Scientist: An asparagine on a target helix takes hydrogen bonds from both chains of our starting antibody Fv. The target is large ribosomal subunit protein uL14c from Helicosporidium sp. subsp. Simulium jonesii.

Target: MIQAQTILQVADNTGAKEIMCIRVLRGSSKKGARVGDIIVAVVKKTKKQTSVKKSEIVRAVIVRTRTTIHRANGMHLKFNENAAVLVTKELHPKGTRLFGPIPYECSEAGLNSIISLAPYII

Starting design: VH: EVQLVQSGAEVKKPGESLKISCKGSGYTSTNYGIGWVRQMPGKGLEWMGIIFPVSGRIRYSPSFQGQVTISADKSITTAYLQWSSLKASDTAMYYCARQDIKGRLDYWGQGTLVTVSS VL: DIVMTQTPLSSPVTLGQPASISCRSSQSLGSGIGKSLLSWLQQRPGQPPRLLIYDDSKRASGVPDRFSGSGAGTDFTLKISRVEAEDVGVYYCMQHYSSPYTFGGGTKVEIK

Structure prediction before any mutation:
Amino acid sequence: MIQAQTILQVADNTGAKEIMCIRVLRGSSKKGARVGDIIVAVVKKTKKQTSVKKSEIVRAVIVRTRTTIHRANGMHLKFNENAAVLVTKELHPKGTRLFGPIPYECSEAGLNSIISLAPYII
Amino acid sequence: EVQLVQSGAEVKKPGESLKISCKGSGYTSTNYGIGWVRQMPGKGLEWMGIIFPVSGRIRYSPSFQGQVTISADKSITTAYLQWSSLKASDTAMYYCARQDIKGRLDYWGQGTLVTVSS
Amino acid sequence: DIVMTQTPLSSPVTLGQPASISCRSSQSLGSGIGKSLLSWLQQRPGQPPRLLIYDDSKRASGVPDRFSGSGAGTDFTLKISRVEAEDVGVYYCMQHYSSPYTFGGGTKVEIK
């Protein structure tokens, strides 16, 4: 589960590298955020000379978690990272490319522009 | 061939409970959810919610949260829509539709007419 | 919620003539890669809806090429190049950009 102070990698081409969760903006669980949930976060690391700045407050959709994802068929899925992609206030992707696998559970965000940018769905 | 077959028409009185069904076949159920759409008499379409294929989680439209219950069998090949206490305003045609990962409603059931009158 | 506004409410057409239906969304439906997350549905009298056009312009399986979708951003158009008797019904646009998914109010196409 993603909670306040959790660090996430940024899985898009915005130039942000790491964000830290401040709070869950739109979540599916009282105990924290999971894949497909929306958080408010602060940018902790960026690439050089990017439009997204360190300490900027951003919105992000969670796309991968270290927490195990349980599927109805009994399959379990987890990642070796927590990852998110940045979105605008209107919930549009800030980047034009996503990196790495996106689990089907991300479709539960109901933000299908994120799904459209996914390189592959697992 | 993809098919969504719904349970038959229902005539009910206010205060009664009801559970209607939608059975999908001809596709891999783990790749598609089942969404529910209401059409009130002479009116347009309203998306009510979905049961997602992989997680089995349910998302409701805010307008329908707490008004109905969406559920499914373990394999998520039959979805259900149920009311604990029907109102006359629940009189409508209810469609199920297969919903893909991008939210498209590509195949539709035949509809279940629910009539609630005293 | 994204509001979808369709015009006209009714489109009486002479057989063989074109029909054009407009749909406007309260926010952009663009996916960032050129395609808009908008579908068109056809509901013939007494029948369930059927997917006609997806991703703003792609025809669903079995849909005749006289149906075409166009538009971007917030403004979308469904065109029927030569209306046939079987095209009578109500046409809905639907956004599948973000939940809750929402429909336009519908446009009734009828033969005059």

Colleague: That asparagine is N112. Target residues take no prefix, while H: and L: mark the binder's heavy and light chains, each numbered sequentially. All structures and outcomes here are computed, and none is measured.

Scientist: The first trial is V to D at position H:54, in CDR-H2. The valine rests against R71 and shares a backbone hydrogen bond with A72. What is the predicted consequence for target engagement?

Colleague: Stronger engagement is predicted, so this becomes the incumbent, the best design so far and the base for further mutations. The aspartate only grazes A72. Elsewhere, H:N31 meets Y104 and H:I101 bonds to S107, but the H:R57 salt bridge to E108 and two light-chain backbone bonds disappear. These mixed changes leave the gain unexplained.

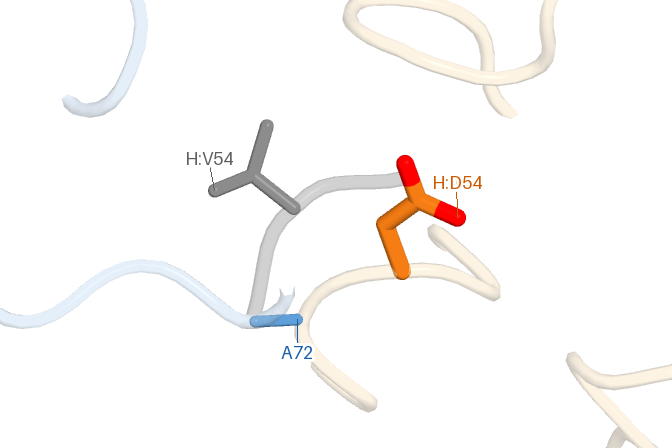
V to D at H:54 beside A72, with the old binder overlaid on the new pose, the old side chain gray, the new one orange and target residues blue. Each close-up shows one of several predicted models, with close polar atoms joined by dashes; the text goes by what most predictions agree on, which may be fewer bonds.

Scientist: Next come D to E at position H:100 and K to R at H:102, in CDR-H3. The aspartate brushes S107, and the lysine's backbone bonds to N112. Do they bring stronger binding than the incumbent's?

Colleague: Yes, predicted binding is stronger, and both carry forward. H:E100 has no stable contact, while H:R102 lightly touches N112, I115 and S116. Arginine's broad hydrogen-bonding group may suit that patch, but this trial cannot separate the mutations.

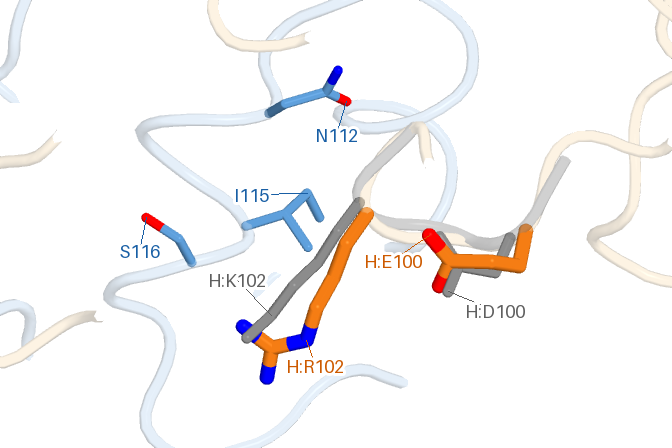
K to R at H:102 and D to E at H:100, with N112, I115 and S116.

Scientist: Take N to Y at position H:31, in CDR-H1, and R to H at H:57, in CDR-H2. The asparagine lies against Y104; the arginine contacts E108 and bonds to the E105 backbone. Could the pair cost some grip, or add some?

Colleague: The predicted grip loosens greatly, and the incumbent stays. No reliable pose emerges, so there are no new contacts to read. Losing a positive charge beside two glutamates is one possible cause.

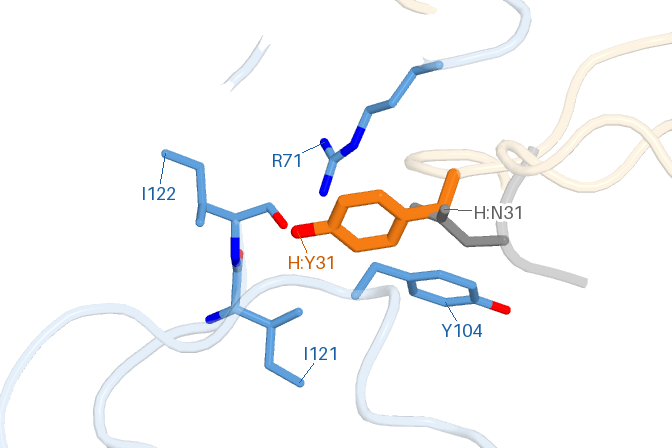
N to Y at H:31, with R71, Y104, I121 and I122.

Scientist: Now I to P at position H:101 and S to A at L:36. The isoleucine nestles against Y104 and I121, its backbone bonded to S107; the CDR-L1 serine has no lasting contact. Is binding better, or not?

Colleague: Not better; predicted binding is about unchanged, so neither is kept. Proline retains the S107 bond but gives up the packing, and L:A36 makes no steady contact. New contacts, including H:R102 against I121, may compensate.

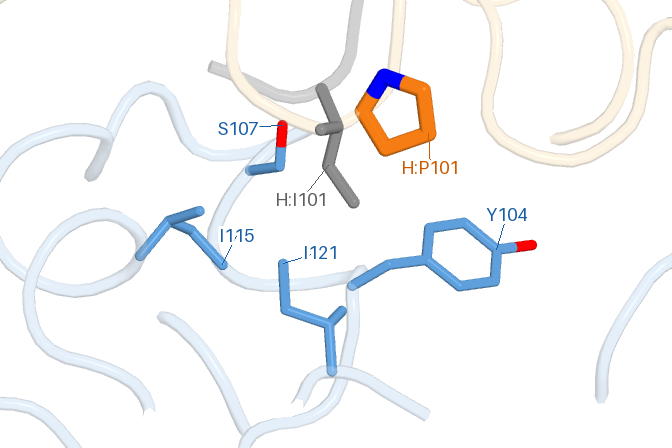
I to P at H:101, with Y104, S107, I115 and I121.

Scientist: Consider R to Q at position H:57 and H to N at L:96, in CDR-L3. The arginine engages E105 and E108, and the histidine's backbone bonds to N112. Is that likely to harm binding or help it?

Colleague: It is predicted to be very harmful, and both are dropped. The pose is too uncertain to interpret. Both trials that replace H:R57 fare badly, suggesting that its reach and charge matter, though neither isolates it.

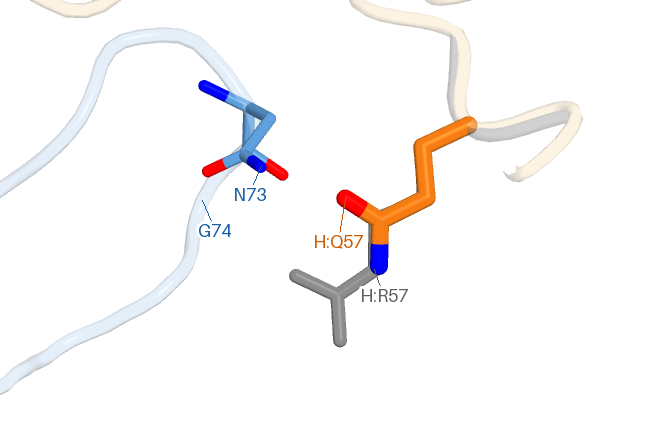
R to Q at H:57, with N73 and G74 and the old binder overlaid on the new pose.

Scientist: What about N to W at position H:31 and F to H at H:52? The old residues lean on Y104 and E108, respectively. Do the mutations compromise recognition or improve it?

Colleague: Predicted recognition is compromised, so the incumbent stands. Tryptophan spreads over Y104, I121 and I122, and histidine still meets E108, but H:I101 loses I121. The bulky indole may crowd its neighbor, or histidine may pack less well than phenylalanine.

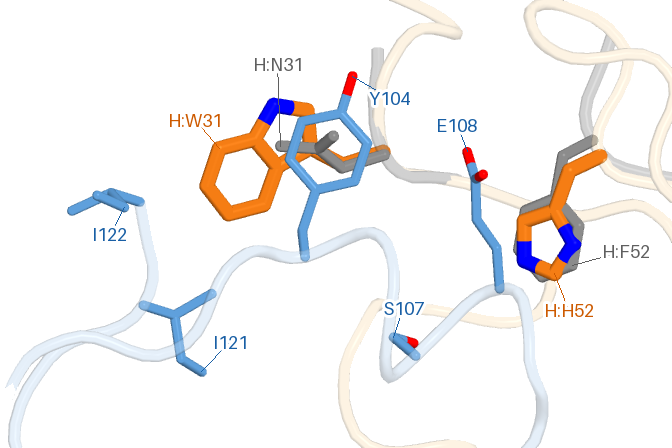
N to W at H:31 and F to H at H:52, with Y104, S107, E108, I121 and I122.

Scientist: This trial combines N to K at position H:31, I to P at H:101 and H to Y at L:96. The asparagine touches Y104, the isoleucine Y104, S107 and I121, and the histidine N112. Predict the consequence for engagement.

Colleague: Slightly stronger engagement is expected, and all three join the incumbent. H:K31 lies against Y104, H:P101 meets I121, and L:Y96 keeps the backbone bond to N112. H:D54 also settles against A72, and H:R102 against I121. The loops may fit a little more closely, but no single mutation earns the credit.

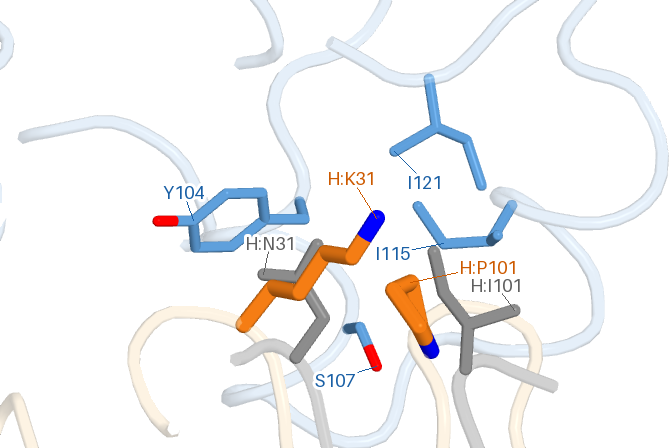
I to P at H:101 and N to K at H:31, with Y104, S107, I115 and I121.

Scientist: Next are D to V at position H:54, R to K at H:102 and G to S at L:32. The aspartate bonds to the A72 backbone. The arginine bonds to the I115 and A118 backbones and touches I121, while the glycine skims T96 and L117. Does stronger binding result?

Colleague: No, predicted binding weakens, and none is kept. Valine still touches A72 and lysine meets I115 and I121, but those hydrogen bonds vanish, which may explain the decline. L:S32 finds no steady partner.

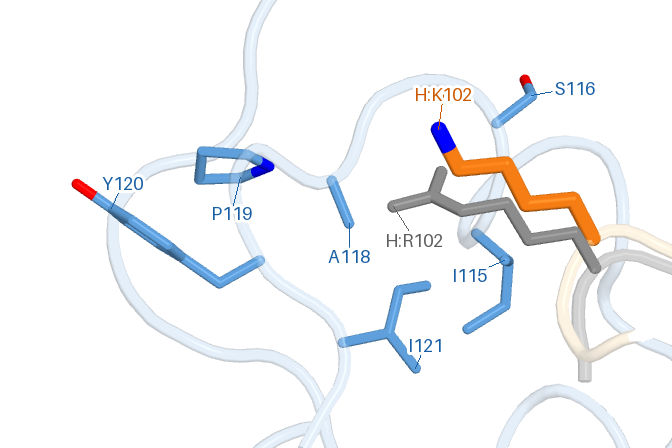
R to K at H:102, with I115, S116, A118, P119, Y120 and I121.

Scientist: And D to V at position H:54 alone, where aspartate touches and bonds to A72? Could that change the grip?

Colleague: Yes, the modelled grip loosens, so aspartate stays. Valine contacts A72 and bonds to it through the backbone, and H:R57 loses its E108 salt bridge. That bridge also disappears in the favorable first trial, so it is a poor explanation. More plausibly, this loop prefers a side chain able to accept a hydrogen bond.

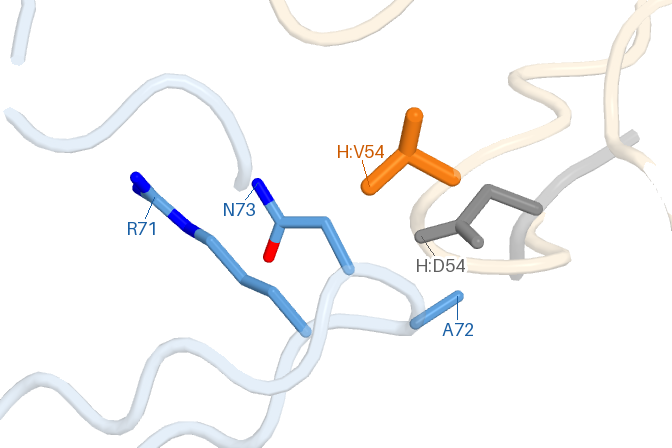
D to V at H:54, with R71, A72 and N73.

Scientist: Now F to R at position H:52, P to Y at H:101 and I to T at L:33. Phenylalanine rests on E108, proline on I121, and isoleucine grazes T96, S116 and L117. Is binding better afterward, or not?

Colleague: Not better. It is predicted to be far worse, with no trustworthy pose, and the incumbent remains. Tyrosine may be too large for proline's place, or arginine may disturb CDR-H2, but there are no contacts to test either idea.

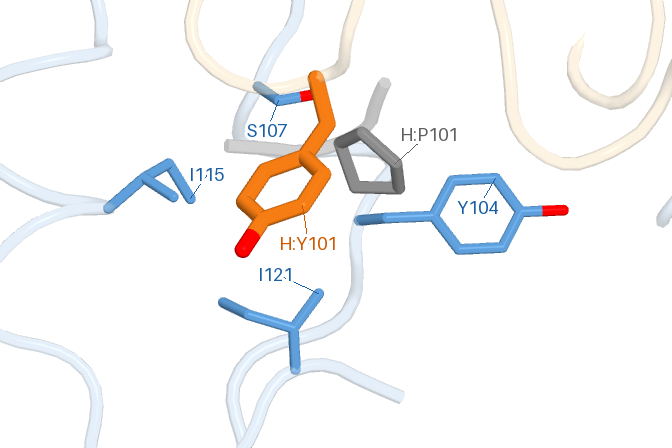
P to Y at H:101, with Y104, S107, I115 and I121.

Scientist: Take R to K at position H:102 by itself, where arginine touches I121 and bonds to I115 and A118. Is it likely to be harmful, neutral or beneficial?

Colleague: Probably harmful, though the prediction leaves some doubt, and arginine stays. Lysine keeps the I121 contact but makes neither bond, and the H:R57 bridge to E108 is lost. Since the charge is unchanged, arginine's ability to span two backbone carbonyls may be what counts.

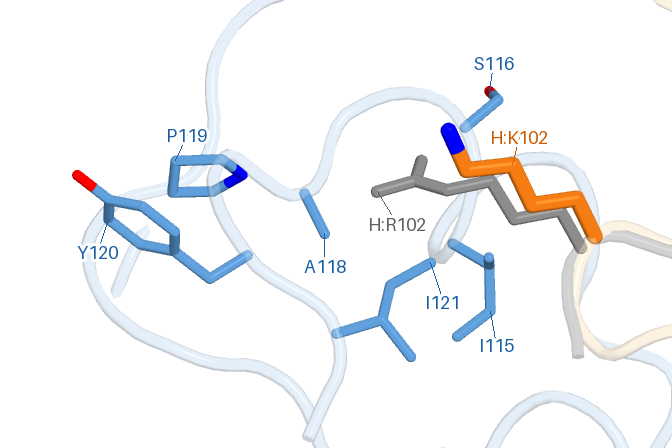
R to K at H:102, with I115, S116, A118, P119, Y120 and I121.

Scientist: Consider T to Y at position H:30 and G to L at L:32. Threonine contacts N73, and glycine just reaches T96 and L117. Do they compromise recognition or improve it?

Colleague: Predicted recognition improves, and both carry forward. H:Y30 lies against R71, N73 and Y104, while L:L32 has no stable contact. The ring plausibly helps by bridging the target's loop and helix, although the pair shares the result.

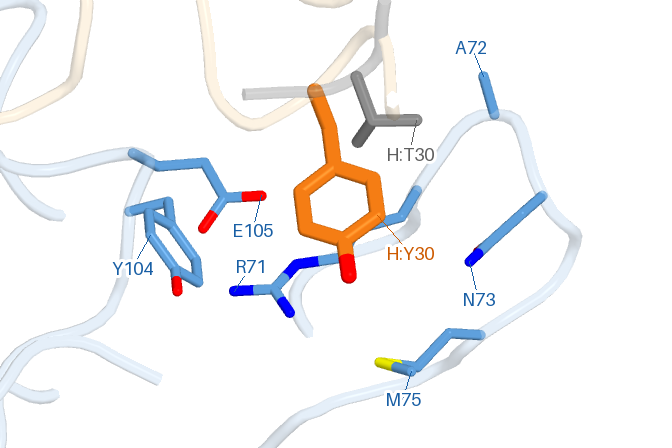
T to Y at H:30, with R71, A72, N73, M75, Y104 and E105.

Scientist: Then come Y to T at position H:30, L to S at L:32 and D to G at L:56, in CDR-L2. Only the tyrosine has steady contacts, with R71, N73 and Y104. What do you predict for engagement?

Colleague: Essentially no change is predicted, so the incumbent holds. H:T30 touches Y104, L:S32 meets T96, and L:G56 has no steady partner. H:D54 loses A72, but new hydrogen bonds from H:R57 to E108 and H:P101 to S107 may offset the losses.

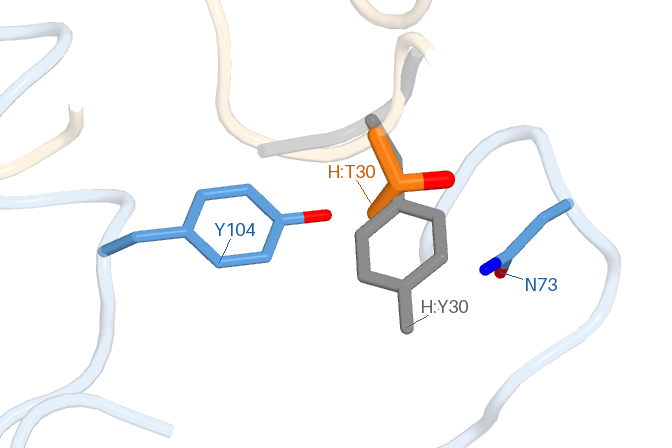
Y to T at H:30, with N73 and Y104 and the old binder overlaid on the new pose.

Scientist: What of S to L at position H:29 with Y to T at H:30? Serine brushes A72, and tyrosine covers R71, N73 and Y104. Does that bring stronger binding than the incumbent's?

Colleague: No, computed binding weakens, and neither is kept. Leucine also only brushes A72. Threonine touches A72 and N73 and bonds to Y104, while H:P101 loses Y104 and H:R102 its bond to A118. Those losses may matter, but the previous trial tolerates threonine, so its effect seems to depend on the accompanying mutations.

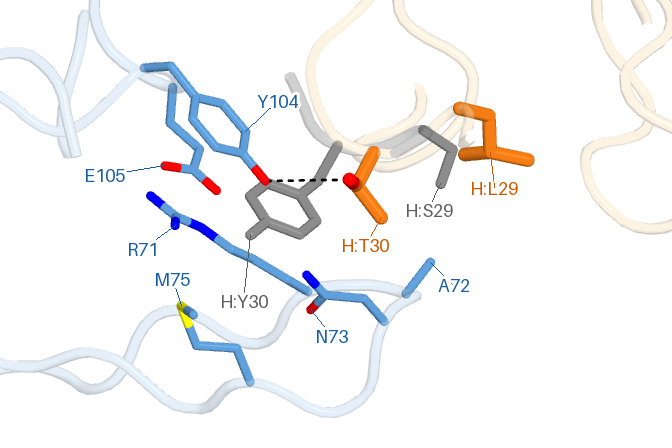
Y to T at H:30 and S to L at H:29, with R71, A72, N73, M75, Y104 and E105.

Scientist: Which design is best overall?

Colleague: The one from the twelfth trial, predicted to bind far better than the start and with a confidently modelled interface. It carries H:Y30, H:K31, H:D54, H:E100, H:P101, H:R102, L:L32 and L:Y96.

Final design: VH: EVQLVQSGAEVKKPGESLKISCKGSGYTSYKYGIGWVRQMPGKGLEWMGIIFPDSGRIRYSPSFQGQVTISADKSITTAYLQWSSLKASDTAMYYCARQEPRGRLDYWGQGTLVTVSS VL: DIVMTQTPLSSPVTLGQPASISCRSSQSLGSLIGKSLLSWLQQRPGQPPRLLIYDDSKRASGVPDRFSGSGAGTDFTLKISRVEAEDVGVYYCMQYYSSPYTFGGGTKVEIK

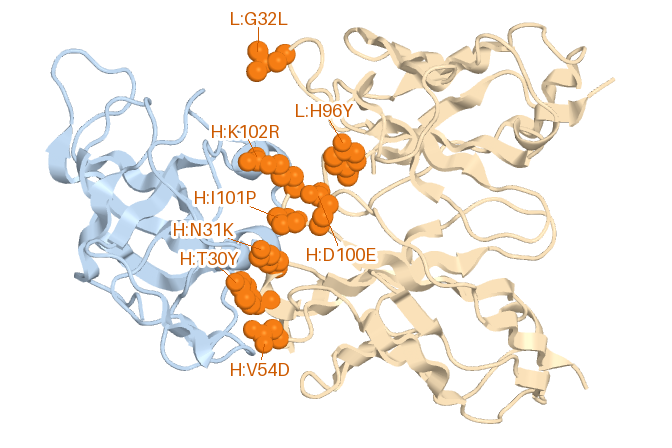
The whole final complex, with the target pale blue, the binder pale orange and side chains that differ from the start as orange spheres.

Scientist: So what does this target want from a binder?

Colleague: The predictions favor side chains that hydrogen-bond to its backbone: aspartate at H:54 for A72 and, less certainly, arginine at H:102 for I115 and A118. Around E108, they favor keeping the H:F52 ring, the H:S55 hydroxyl and the long, positive H:R57, which forms salt bridges with D37 and E108. Y104 takes packing from H:Y30, H:K31 and compact H:P101, though threonine can serve at H:30 in some settings. The light chain holds N112 through L:L37, the L:Y96 backbone and L:Y101, while aromatic L:Y97 covers H92 and S113.

The predictions disfavor valine at H:54 and probably lysine at H:102. They also argue against replacing H:R57 or H:F52, or placing large aromatics at H:31 or H:101, although that evidence comes only from combined mutations.